Our target is an HTH domain-containing protein from Bacteroides stercoris.

Here is its sequence: MADDEASTSKKIIMIINQDNNVPIERITNLLNINRRAVAKHMKRLQENGIICRVGGRAIGHWEIVKK

And here is the starting minibinder: SSEEEEKAIEKEADKLFEKRYQEAEKEIKAAVKRAAQQQGQQGQQQQERNTIITNNLLTDAADEIDDQVMAEVRAERARQ

Predicted complex (target, then binder):
């Protein structure tokens, strides 16, 4: 369950929806997966246009993209 | 088998990624703190801003770290 890619990605989306400035560290703790796994899921979400960074690299935040 | 080899590569990559991410975290924290001090910015609110900036930069760096780690692990295993 926790290792299912689709389920994990949906959980990450829910976490970002609650805190659009959530650090990777919090996601790893909430989902009990390692940092690399979180990074890979987030990269996939960005590449698929599901989430995007708004406001720049240093002071930006995540937005969930609805198309 | 190739499937067993890929699983071993991923497991090694997970460990190395964790190490490199922690190293990057320390370096980024130091750089962010140094930049804030050079502009005379200190205190509790600045520490919170430094944390936000650090986390954002680490999120951005994680993709590069994964690419580097995967290439490194594959190259090392090819030597053995």
């Amino acid at each position: 369950m926790a290792d299912d890619e689709a389920s994990t990605s949906k959980k990450i989306i829910m976490i970002i929806n609650q805190d659009n400035n959530v650090p990777i560290e919090r996601i790893t703790n909430l989902l009990n997966i390692n940092r690399r796994a979180v990074a890979k899921h987030m990269k996939r979400l960005q590449e698929n246009g599901i989430i995007c960074r708004v406001g720049g690299r240093a002071i930006g935040h995540w937005e969930i993209v609805k198309k | 088998s190739s499937e067993e080899e890929e699983k071993a590569i991923e497991k090694e990559a997970d460990k190395l990624f964790e190490k490199r991410y922690q190293e990057a975290e320390k370096e980024i924290k130091a750089a962010v703190k140094r930049a804030a001090q050079q502009q005379g910015q200190q205190g509790q609110q600045q520490q919170e801003r430094n944390t936000i900036i650090t986390n954002n930069l680490l999120t951005d760096a994680a993709d590069e770290i994964d690419d580097q780690v995967m290439a490194e692990v594959r190259a090392e295993r090819a030597r053995q």

Every structure and binding effect you'll meet is a computed best guess, not a measurement.

We begin with Asp63→Phe, in the binder's second helix, where the aspartate rests against the target's Lys43. The predicted binding call is a gain, and this becomes the running best. The ring keeps that contact and adds the target's Ala39, Met42 and Trp62, a greasy patch that probably suits it better than a charged group.

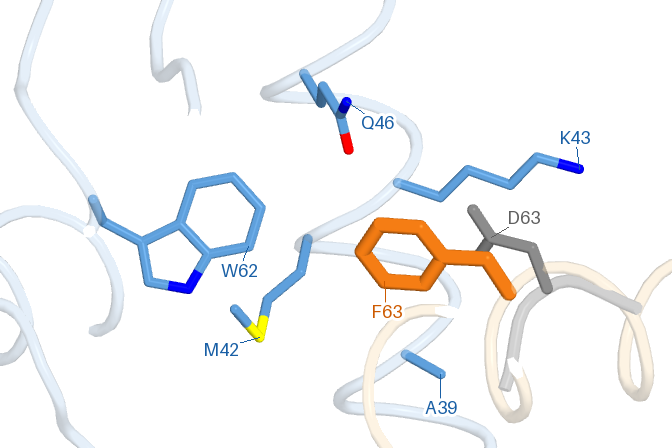
Asp63→Phe near target Ala39, Met42, Lys43 and Trp62, with the old side chain gray, the new one orange and target residues blue. In every panel, a dashed line is a polar contact in that particular model; the description keeps to bonds found in a majority of the models.

Next come Thr59→Trp and Asp66→Met, on the same helix. The threonine touches target Ile24, and the aspartate forms a salt bridge with target Arg36. Relative to the running best, the pair makes the modelled interaction stronger, so both stay.

The tryptophan spreads across the target's Pro23, Ile24, Ile27, Val38, Met42 and Trp62, and hydrogen-bonds to the backbone of its Val22. The methionine trades the bridge for contact with target Ala39, Lys40 and Lys43. Filling a hydrophobic pocket looks like the reason, though we can't separate the two substitutions.

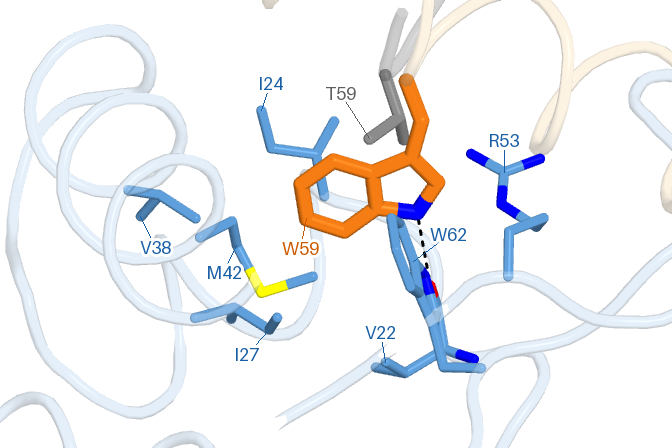
Thr59→Trp among target Val22, Ile24, Met42 and Trp62.

Now take Ala13→Met, Glu18→Asp and Ile53→Glu, whose original residues meet the target's Arg36, Arg35 and Ala58, respectively. With these, predicted affinity stays where it was, and so does the running best. Each new residue keeps the same partner, and the shorter acid still makes a salt bridge, which may explain the tie.

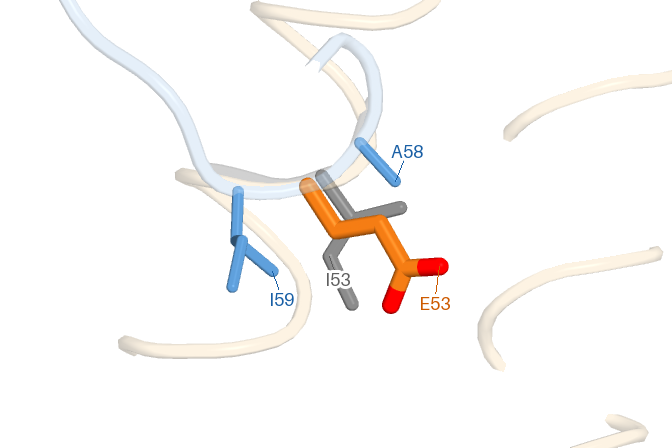
Ile53→Glu beside target Ala58 and Ile59.

The next round tries Glu10→Gln and Met70→Trp. The glutamate bridges to target Arg36 and Lys40, while the methionine only grazes that arginine. In the prediction, the pair appears neutral and is set aside. Glutamine hydrogen-bonds to the arginine, perhaps offsetting the lost bridges, and the tryptophan remains on the fringe.

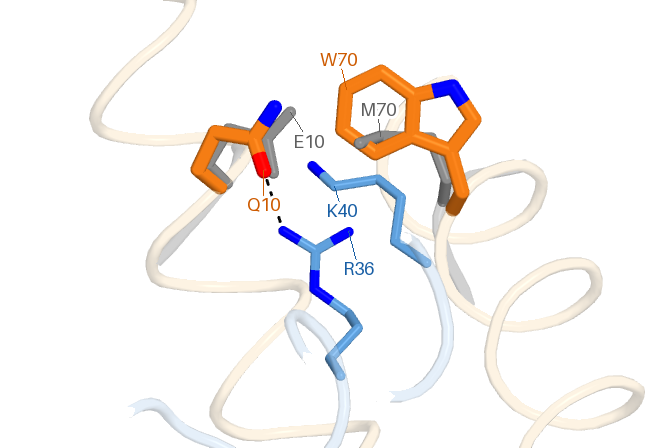
Glu10→Gln and Met70→Trp with target Arg36 and Lys40.

What about Lys33→Ala, at a first-helix position with no lasting target contact? What it does, basically, is leave computed binding as it was, and it isn't kept. Alanine doesn't engage the target either.

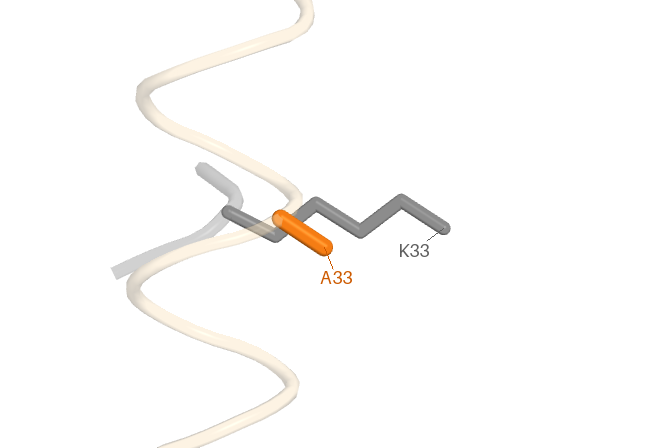
Lys33→Ala, with no target residue near enough to draw.

On to Asn55→Ile and Asn56→Tyr. The first asparagine touches target Pro23, and the second hydrogen-bonds to the backbone of target Ala58 and Gly60. The predicted call is a loss, and both are dropped. Isoleucine adds contact with target Asn21, while tyrosine leans on target Arg53 without those backbone bonds. That loop probably prefers a compact polar partner, though either substitution could contribute.

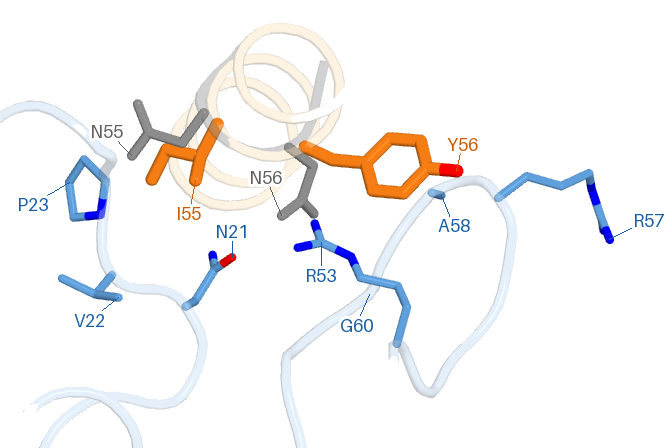
Asn55→Ile and Asn56→Tyr near target Pro23, Arg53, Ala58 and Gly60.

Then we have Asp14→Tyr and Trp59→Ile. The aspartate bonds with target Asn34 and Arg36, and the tryptophan occupies the pocket we saw earlier. Against the running best, the modelled interaction is much weaker, so neither stays. Tyrosine rests on target Asn34 without the polar bonds. Isoleucine reaches only target Ile24 and Trp62 and loses the backbone hydrogen bond. An underfilled pocket is plausibly part of the cost.

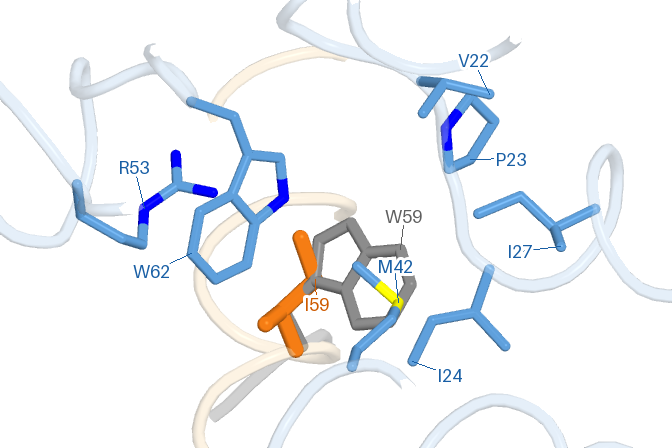
Trp59→Ile among target Val22, Ile24, Met42 and Trp62.

Consider Asp14→Leu, Lys15→Pro and Met66→Asp. The aspartate has those same polar partners, the lysine has no steady partner on the target, and the methionine lies against target Ala39, Lys40 and Lys43. With these, predicted affinity rises, and all three enter the running best.

The binder's restored Asp66 bridges to target Arg36 and Lys43, its Leu14 touches target Asn34, and the proline stays out of the interface. An acid seems well matched to this positively charged helix, so the earlier methionine may have been just a passenger.

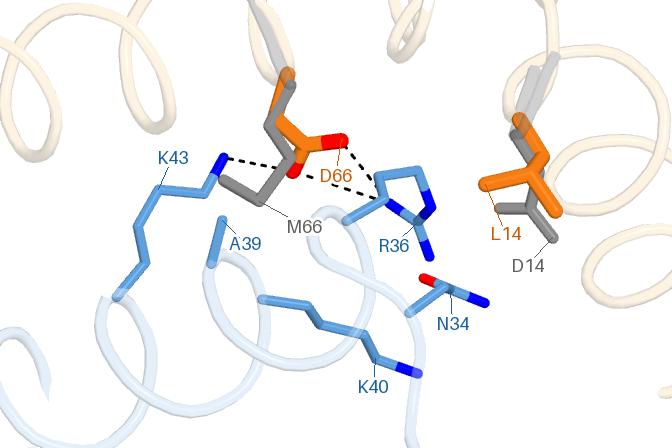
Met66→Asp and Asp14→Leu with target Asn34, Arg36 and Lys43.

From there we try Leu14→Asp, Trp59→Tyr and Asp66→Gln, changing the contact with target Asn34, the pocket residue and those salt bridges. As computed, the combination appears neutral and isn't adopted. The aspartate regains its polar bonds, and glutamine hydrogen-bonds to target Arg36. Tyrosine covers much of the pocket and bonds to the backbone of target Val22 and Ile24, suggesting that another aromatic with a polar group can serve here.

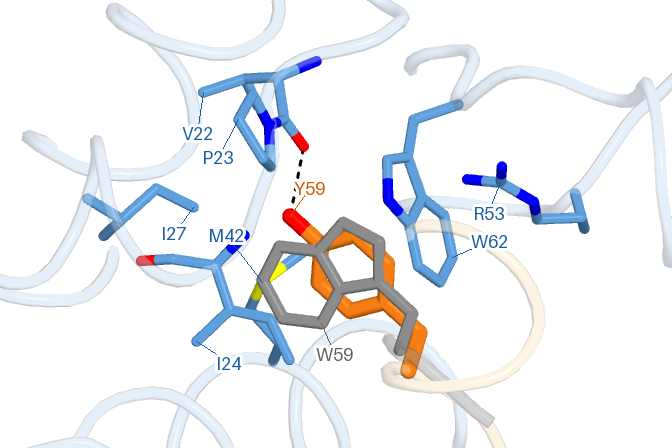
Trp59→Tyr among target Val22, Pro23, Ile24 and Trp62.

Now Asn55→Asp and Ala62→Ile. The asparagine sits on target Pro23, and the alanine just brushes target Ile24 and Ala39. Basically, they leave expected binding unchanged, and the running best stands. Aspartate keeps the proline contact, and isoleucine settles against target Ile24, Arg35 and Ala39. But binder Asn56 loses its bond to target Gly60, so the effects may cancel.

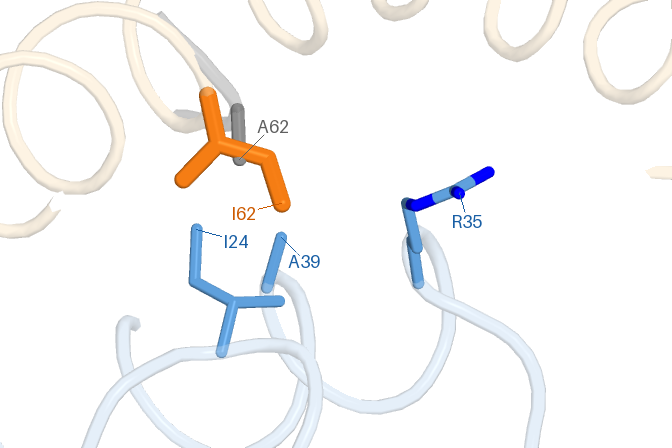
Ala62→Ile beside target Ile24, Arg35 and Ala39.

This round combines Phe17→Tyr, Ala62→Val and Phe63→His. The binder's Phe17 lies on target Arg35 and Arg36, its Ala62 skims the surface, and its Phe63 covers the greasy patch. The predicted call is a large loss, and none is kept. Tyrosine holds the same partners, and valine touches target Ala39. Histidine hydrogen-bonds to target Gln46 but lets go of Ala39, Met42 and Trp62, and uncovering that patch is a likely contributor.

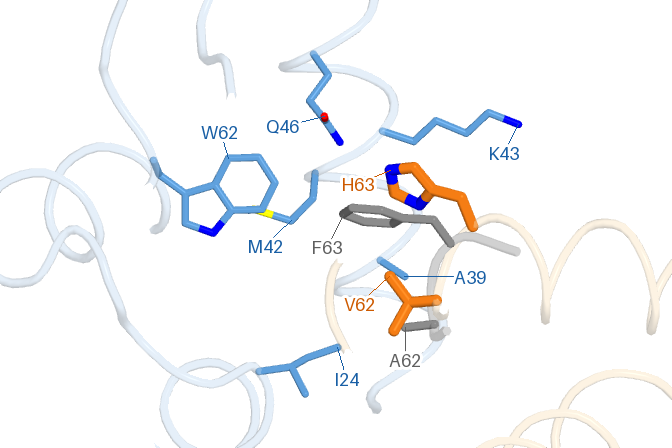
Phe63→His and Ala62→Val near target Ala39, Met42, Gln46 and Trp62.

Next are Glu18→Gln, Phe63→Ile and Asp66→Pro. The glutamate pairs with target Arg35, the ring sits on its patch, and the aspartate pairs with target Arg36 and Lys43. They make the modelled interaction far weaker than the running best's and are discarded. Those salt bridges vanish, and isoleucine hardly reaches the target. Proline still touches target Arg36 but may distort the binder's helix, so we have several suspects.

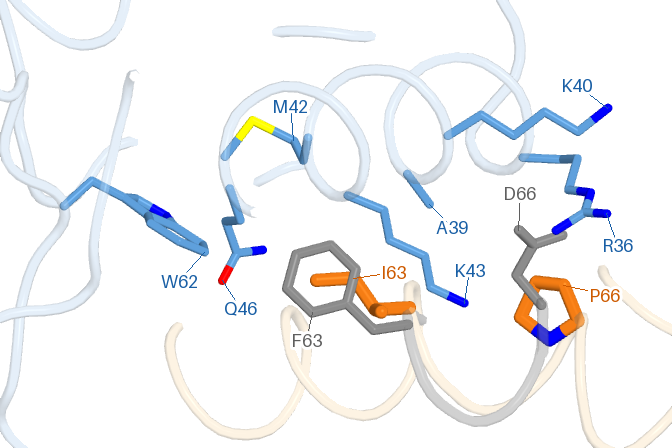
Phe63→Ile and Asp66→Pro near target Arg36, Ala39, Lys43 and Trp62.

Take Ile52→Val, Ile53→Ser and Phe63→Ile, where the old residues meet the target's Asn21, Ala58 and greasy patch, respectively. Predicted affinity falls, and the running best holds. Valine makes only glancing contact, serine bonds to the backbone of target Ala58, and isoleucine touches only target Lys43. Again, losing the ring accompanies a loss, which suggests that shape and reach matter alongside hydrophobicity.

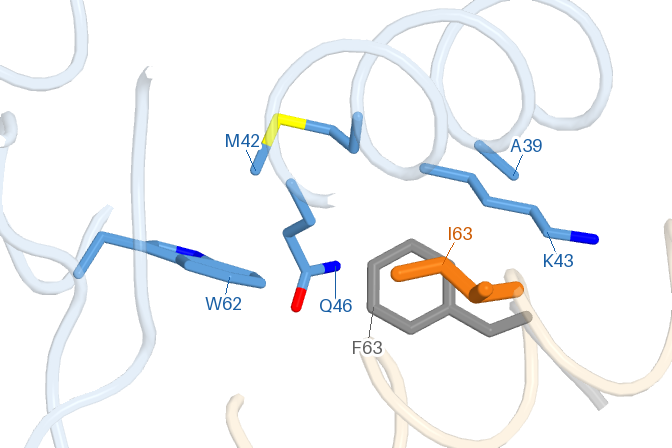
Phe63→Ile with target Ala39, Met42, Lys43 and Trp62.

Here is Phe17→Asp alone, replacing the first-helix ring that lies along target Arg35 and Arg36. In the prediction, it appears to compromise binding, so phenylalanine stays. You might expect an acid to suit two arginines, but this one scarcely reaches Arg36. Presumably a broad ring against their long side chains offers more than a distant charge.

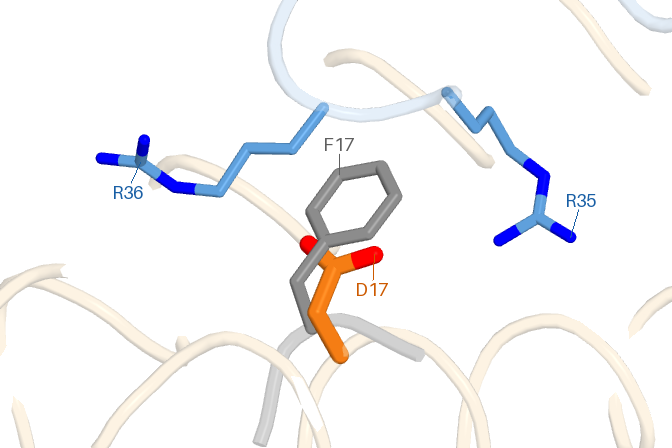
Phe17→Asp beside target Arg35 and Arg36.

We turn to Ala62→Phe, where alanine lightly touches target Ile24 and Ala39. What this does is sharply reduce predicted binding, and it is dropped. The ring contacts target Ile24, Arg35, Val38 and Ala39, but binder Trp59 loses target Pro23, and binder Phe63 loses target Ala39. Since isoleucine was tolerated, the larger ring probably crowds its neighbours.

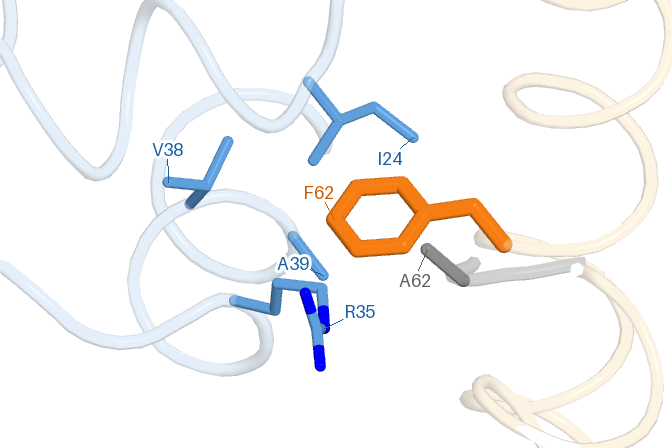
Ala62→Phe among target Ile24, Arg35, Val38 and Ala39.

Now Leu14→Val, where leucine rests on target Asn34. The computed call is no change, so leucine remains. Valine makes the same contact, which apparently doesn't require the longer side chain.

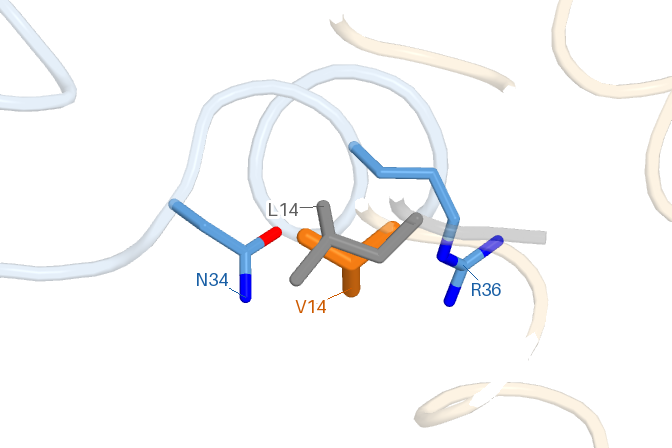
Leu14→Val near target Asn34 and Arg36.

So the overall best carries Asp14→Leu, Lys15→Pro, Thr59→Trp and Asp63→Phe, with position 66 back at aspartate. It is predicted to bind far better than the start, with a confidently modelled interface.

Here is its sequence: SSEEEEKAIEKEALPLFEKRYQEAEKEIKAAVKRAAQQQGQQGQQQQERNTIITNNLLWDAAFEIDDQVMAEVRAERARQ

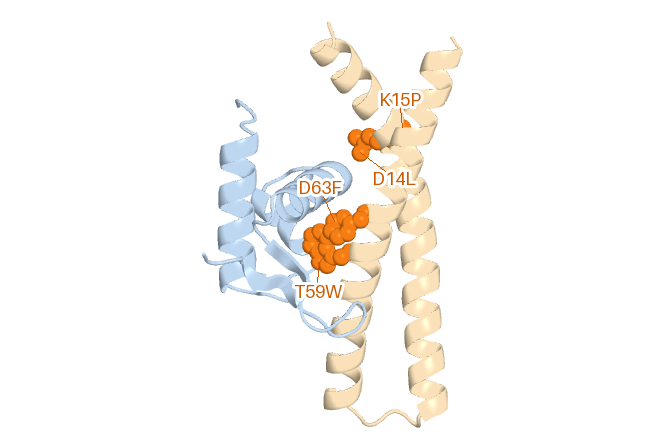
The final complex, target pale blue and binder pale orange, with side chains that differ from the start as orange spheres.

What does this target want from a binder? The predictions favor two aromatic anchors on the second helix. One is phenylalanine at 63, the only gain seen in isolation. The other is tryptophan, or perhaps tyrosine, at 59, filling a pocket while bonding to the target's backbone.

Around them, the predictions favor a ring at binder position 17 against the target's arginines and, less certainly, asparagine at 56 for the target's loop and aspartate at 66 for its positive helix. Binder position 14 seems more forgiving. They argue against isoleucine at either anchor, histidine at 63, a short acid at 17, and a bulky ring at 62, where extra contact seems to come at the anchors' expense.